# Fitting a minibinder to a MoaD/ThiS family protein

A phenylalanine on a β-strand marks this site on a MoaD/ThiS family protein from Chloroflexota. Around it lie other hydrophobic side chains, several loops and a few charged residues, all facing a 90-residue helical minibinder. The structures and binding effects described here are model predictions, not experimental findings.

Target: MASGVAASGDEVCVMLVKVELLGDLGKSTEGGDKKVDIEVDEGITVGEVLERLGVTREQTWNAAMNGNLAYSTDIVTKDATLIVFPPIAGG

Starting binder: NRRREEQLQELKRFVKVARKAAKDLDEDDAEDLLDAADALERFIEQGASEEVLIALMQYMIAQIFYRKAKDNPKLRKLADKAEDILEKIA

Predicted structure:
Amino acid sequence: MASGVAASGDEVCVMLVKVELLGDLGKSTEGGDKKVDIEVDEGITVGEVLERLGVTREQTWNAAMNGNLAYSTDIVTKDATLIVFPPIAGG
Amino acid sequence: NRRREEQLQELKRFVKVARKAAKDLDEDDAEDLLDAADALERFIEQGASEEVLIALMQYMIAQIFYRKAKDNPKLRKLADKAEDILEKIA
Repeated sequence: MASGVAASGDEVCVMLVKVELLGDLGKSTEGGDKKVDIEVDEGITVGEVLERLGVTREQTWNAAMNGNLAYSTDIVTKDATLIVFPPIAGG
Repeated sequence: NRRREEQLQELKRFVKVARKAAKDLDEDDAEDLLDAADALERFIEQGASEEVLIALMQYMIAQIFYRKAKDNPKLRKLADKAEDILEKIA
């Protein structure tokens, strides 16, 4: 070690998000889990969480975040619970 | 608000009837109905928005009751009751 050592280890602020997928949406996850807890960085959107869980861009859905309708571009709040279900027009 | 509380009590009764109706379904459909009923109950108790309640009820009607109710008159009656509730909420 011939030179000064840069400090390492920026810690990323993560939060736990609880997600429940109803109906056929739950079949999209790895392992087919309908209820998933996921650690994510602050600033993630609802759509990004669902994509990480395997809900494809071809699928349509409604989401409730903490009891209110949420859209794909909405930022997930800390300690959020997402309940996601198919819309009336989709399959 | 008294009308809102009466609507919520009607929804709670609907949850109980839906859970009972699940006993007449195969395992996969019963699971879908029970999961949706549990979510509806949690939304009612948490004071979820009217928009969330409407959207979940519409899912239950379209994708559980009508799609799976061809030969089950109990599910058809549940769908009709759910539609009546939706009209009162709107």

Every mutation is in the binder. Each mutant is compared with the baseline, the best design so far.

## 1. A55F

Ala55, in helix 3, rests against target Phe85. What does an aromatic ring do here?

Result: Predicted binding is about the same. Phe55 keeps that contact and reaches target Leu69, so the ring seems to fit without adding a clear benefit.

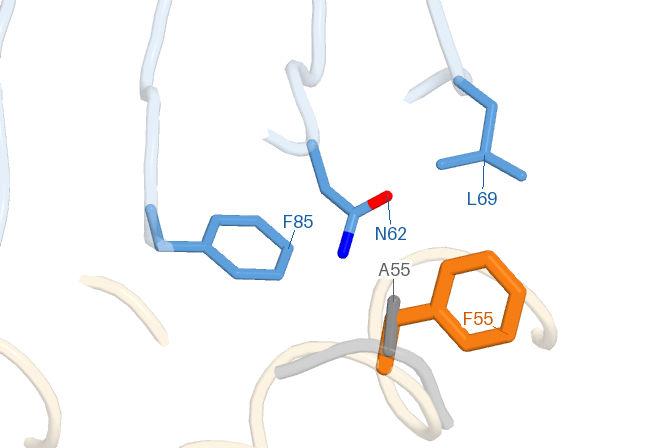
A55F near target Asn62, Leu69 and Phe85, with the old side chain gray, the new one orange and target residues blue. Dashes in these pictures mark polar contacts in a single prediction; the text counts only contacts that most of the models share.

## 2. A48N

Loop residue Ala48 lies against target Gly67. How does a larger, polar side chain fare?

Result: Predicted binding is weaker, although Asn48 keeps the contact and hydrogen-bonds to the Gly67 backbone. That bond may not repay the cost of stripping water from the amide.

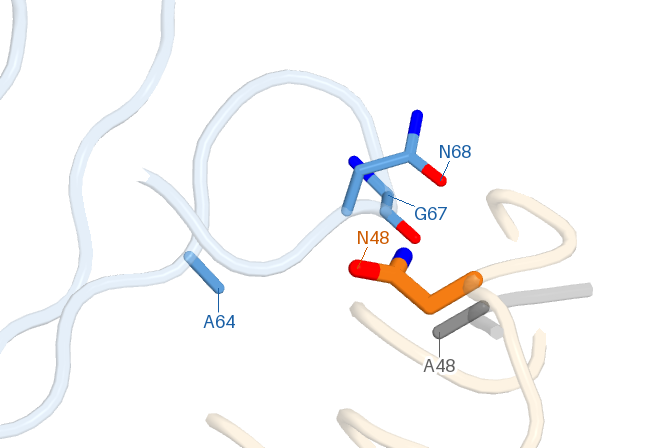
A48N near target Ala64, Gly67 and Asn68.

## 3. L56K

Leu56, in helix 3, contacts target Phe85. What happens with lysine?

Result: A large predicted loss, with no reliable bound arrangement to inspect. Burying a charge in this hydrophobic patch is probably costly.

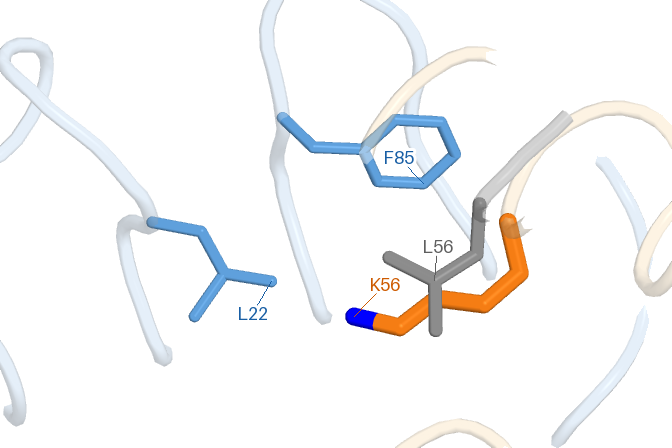
L56K near target Leu22 and Phe85.

## 4. Y59K

One turn along, Tyr59 covers target Phe85 and Pro86. Can lysine take its place?

Result: This mutation is expected to hurt badly, and the binder's placement becomes uncertain. A flexible, charged chain is probably a poor substitute for a flat surface against these rings.

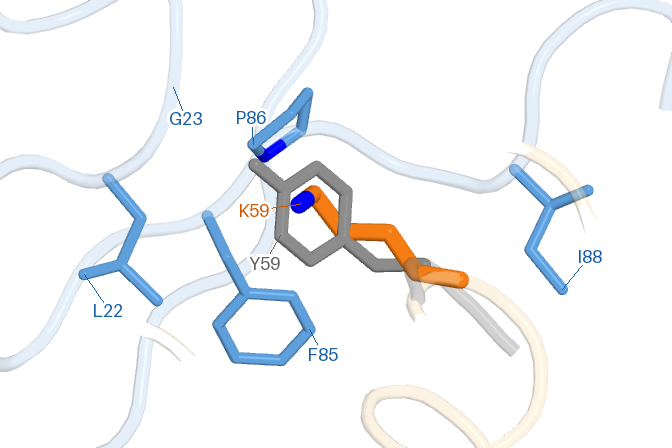
Y59K near target Leu22, Gly23, Phe85, Pro86 and Ile88.

## 5. D32N + E51W + L56V

Asp32, in helix 2, sits near the like-charged target Asp24. In helix 3, Glu51 touches target Leu69 and Leu56 touches target Phe85. How does the triple mutant compare?

Result: It comes out far behind in the prediction. Asn32 only grazes target Gly23 and Lys34, Trp51 and Val56 keep their predecessors' partners, and binder Arg42 nears the like-charged target Lys35. Valine may fill the space less well than leucine, but no single mutation can be blamed.

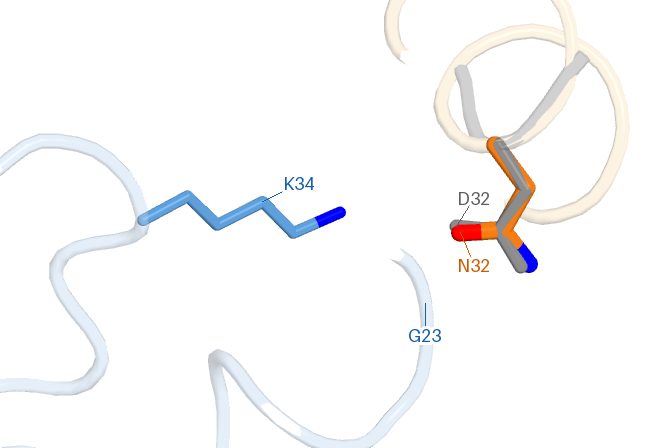
D32N near target Gly23 and Lys34.

## 6. Q63N

Gln63, in helix 3, hydrogen-bonds to the backbone of target Pro87. Does shortening it matter?

Result: The prediction hardly moves. Asn63 makes the same bond, suggesting that either amide can reach.

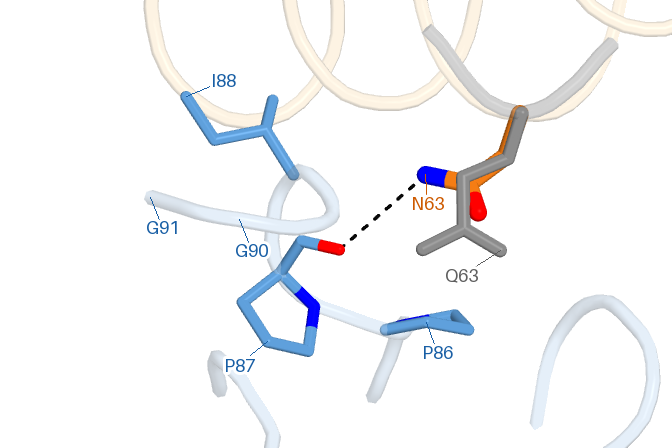
Q63N near target Pro86, Pro87, Ile88, Gly90 and Gly91.

## 7. D35N

Asp35, in helix 2, forms a salt bridge with target Lys34. What follows from removing its charge?

Result: The mutation is predicted to impair binding. Asn35 loses the bridge and only brushes target Glu20, Leu22 and Lys35. As the two side chains are similar in shape, charge is the likely difference.

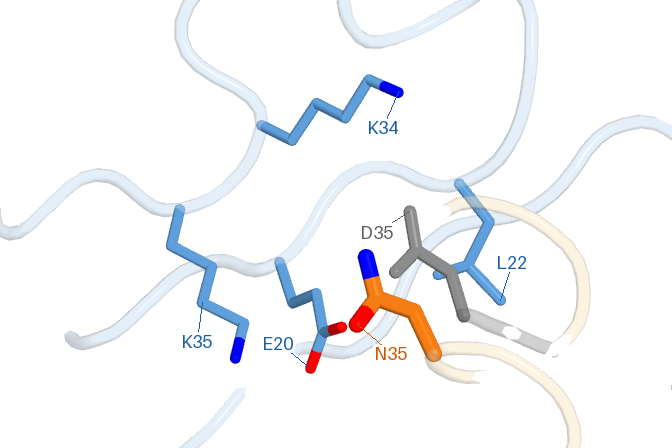
D35N near target Glu20, Leu22, Lys34 and Lys35.

## 8. V52A

Val52, in helix 3, nestles against target Ala64, Asn68 and Leu69. What does trimming it do?

Result: Predicted binding is stronger, and this mutant becomes the baseline. Ala52 touches only Leu69, but helix 2 gains contacts: Asp38 pairs with target Lys35, and Ala39 meets target Leu22 and Ile83. The smaller side chain may let the binder settle more closely, and alanine also suits a helix better than valine.

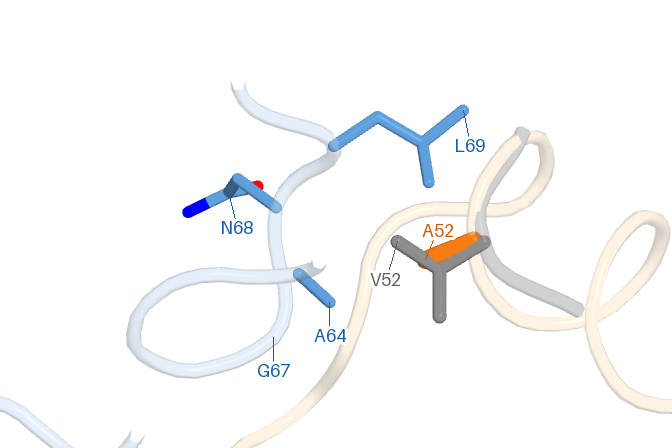
V52A near target Ala64, Gly67, Asn68 and Leu69.

## 9. R42P

Arg42, in helix 2, forms a salt bridge with target Glu20, leans on target Ile83 and lies near target Lys35. How does proline compare?

Result: Predicted binding is much weaker. Pro42 makes no lasting target contact, and binder Asp38, Ala39 and Phe43 lose contacts too. Proline lacks both the charge and a backbone NH, so it probably disturbs the helix as well as removing the bridge.

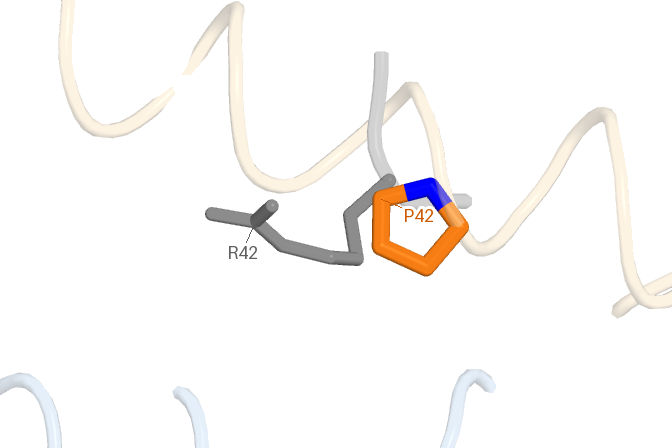
R42P, with the old binder laid onto the new pose and no target residue close enough to draw.

## 10. A55F + Y66R + K68H

Ala55 now touches target Leu69 and Phe85, while Tyr66 and Lys68, farther along helix 3, have no consistent target contact. What do these mutations do together?

Result: A predicted gain, and all three enter the baseline. Phe55 keeps both partners and adds target Asn62, while Arg66 and His68 stay off the interface. The ring might pay off once position 52 is small, but A55F alone made little difference in mutant 1, and the other mutations could act through the binder's fold.

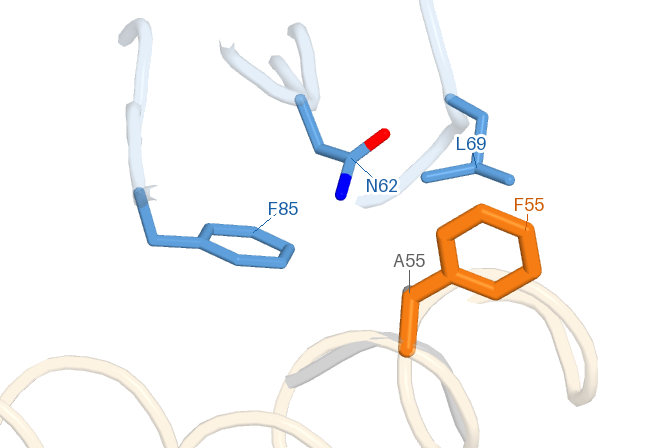
A55F near target Asn62, Leu69 and Phe85.

## 11. Q46M

Gln46, in helix 2, touches target Asn66 and hydrogen-bonds to the backbone of target Gly67. What changes with methionine?

Result: Predicted binding stays roughly level. Met46 loses the bond but lies against target Asn66, Gly67 and Thr81, and binder Gln58 leaves target Ile88. The added packing may offset these losses.

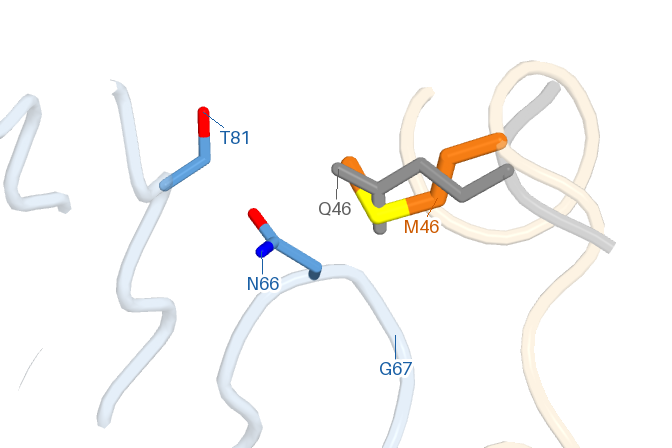
Q46M near target Asn66, Gly67 and Thr81.

## 12. A52F

Ala52 touches only target Leu69. What is the effect of phenylalanine here?

Result: The mutant falls far behind in the prediction. Phe52 reaches target Ala64, Gly67, Leu69, Ile83 and Phe85, yet binder Asp38 loses its salt bridge, and binder Ala39 and Arg42 leave Ile83. The ring probably props helix 2 away from the target, which fits alanine's advantage over valine.

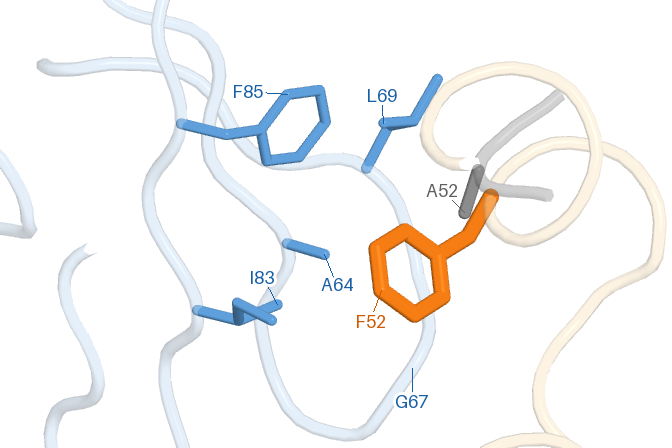
A52F near target Ala64, Gly67, Leu69, Ile83 and Phe85.

## 13. N1D + S49T + R67P

Loop residue Ser49 shares a backbone-to-backbone hydrogen bond with target Gly67. Binder Asn1 and Arg67 make no regular target contact. How does this combination fare?

Result: There is no clear predicted change. Thr49 keeps the bond, which needs no side-chain atoms, and also touches target Asn68. Binder Asp1 and Pro67 remain off the interface.

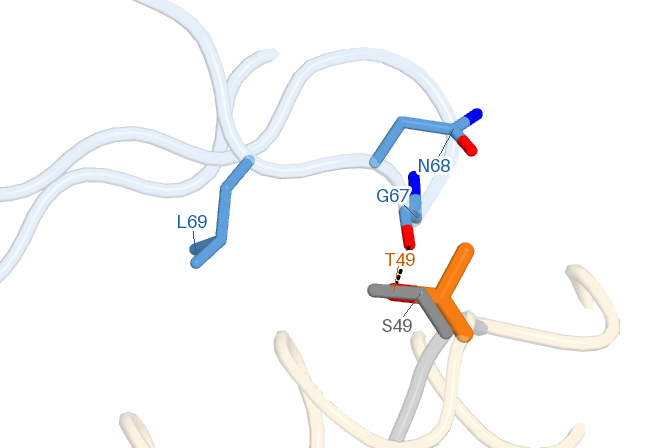
S49T near target Gly67, Asn68 and Leu69.

## 14. K81Q

Lys81, in helix 4, has no persistent target contact. Does its charge matter?

Result: Predicted binding is essentially unchanged, probably because Gln81 is also away from the target.

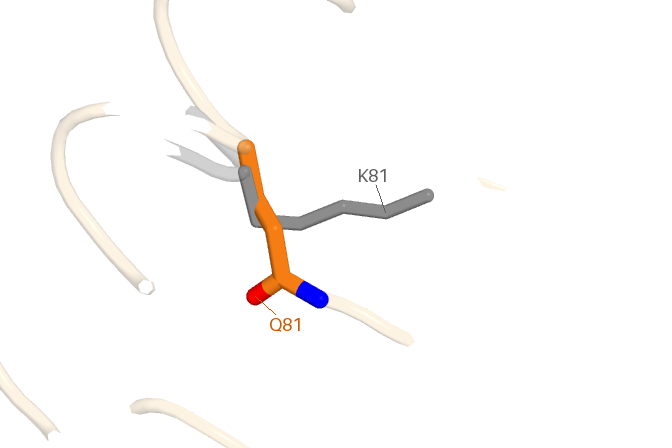
K81Q, with no target residue close enough to draw.

## 15. I64L

Ile64, in helix 3, does not engage the target. What does its isomer leucine do?

Result: The two are about even in the prediction. Leu64 also stays off the interface and presumably serves the fold similarly.

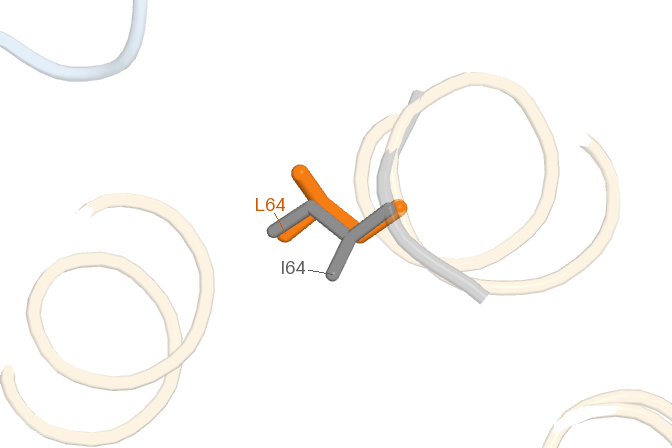
I64L, with no target residue close enough to draw.

## 16. Q63N

In the current baseline, Gln63 has no stable target contact. How does asparagine fare in this setting?

Result: Again the predicted effect is negligible. Asn63 only skims target Pro86, Pro87 and Ile88, suggesting a peripheral role.

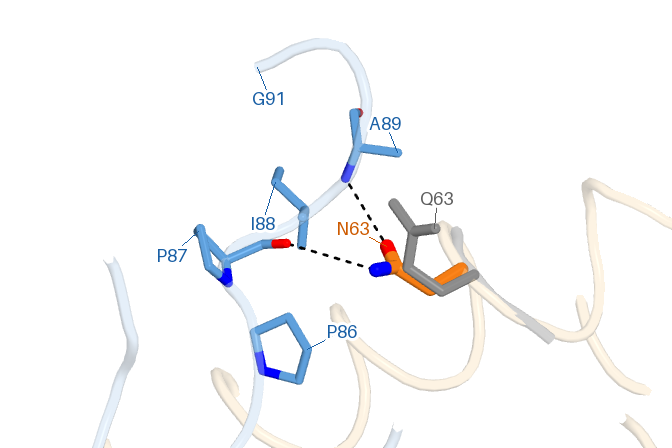
Q63N near target Pro86, Pro87, Ile88, Ala89 and Gly91.

## 17. D28K + S49T + Q63N

Asp28, in helix 2, and Gln63 lack lasting target contacts, while Ser49 bonds to the backbone of target Gly67. What does changing all three do?

Result: Predicted binding is much as before. Lys28 stays off the interface, Thr49 keeps the bond and adds target Asn68, and Asn63 bonds to the backbone of target Pro87 and Ala89. Binder Ala62 loses target Ile88, so the changes at this edge may cancel.

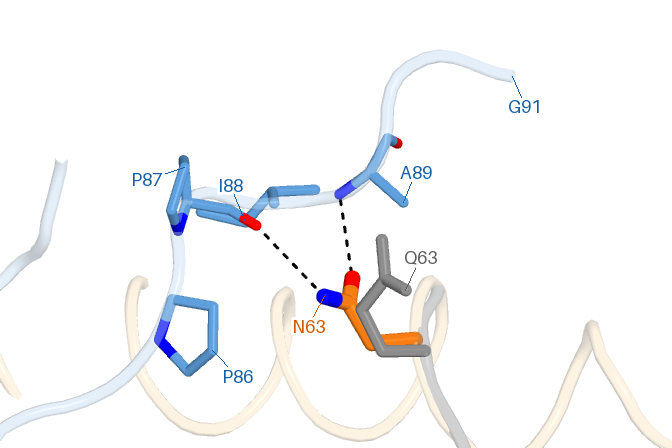
Q63N near target Pro86, Pro87, Ile88, Ala89 and Gly91.

## What this target wants

The best design is mutant 10, carrying V52A + A55F + Y66R + K68H. Its interface is confidently modelled, and its predicted binding is much stronger than the starting binder's.

Final binder: NRRREEQLQELKRFVKVARKAAKDLDEDDAEDLLDAADALERFIEQGASEEALIFLMQYMIAQIFRRHAKDNPKLRKLADKAEDILEKIA

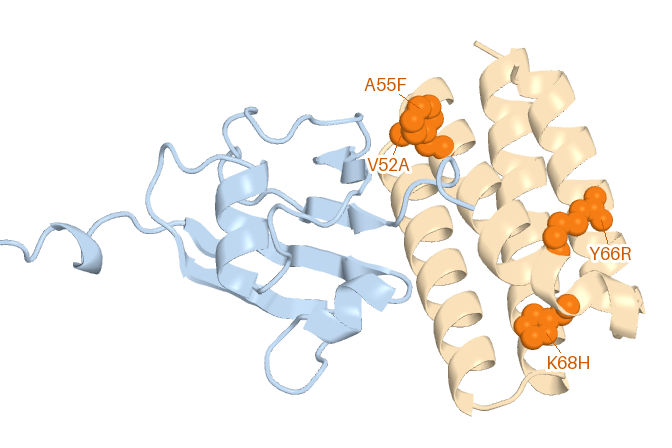
The final complex, with the target pale blue, the binder pale orange and side chains that differ from the start as orange spheres.

The predictions favor hydrophobic cover for target Phe85, supplied by binder Leu56 and Tyr59 and joined by Phe55. They also favor alanine at binder position 52, which seems to leave room for Ala39, Arg42 and Phe43 to lie against target Ile83.

Around this core, the favored design pairs opposite charges: binder Asp35 and Asp32 with target Lys34, binder Asp38 with target Lys35, and binder Arg42 with target Glu20. At target Gly67, it has a small Ala48 and a backbone hydrogen bond from position 49. Binder positions 46, 49 and 63 tolerate the alternatives tried.

The predictions argue against lysine at binder positions 56 or 59, bulk at 52, proline at 42 and asparagine at 35 or 48. Above all, they favor a side chain that lets its neighbors fit over one that merely touches more of the target.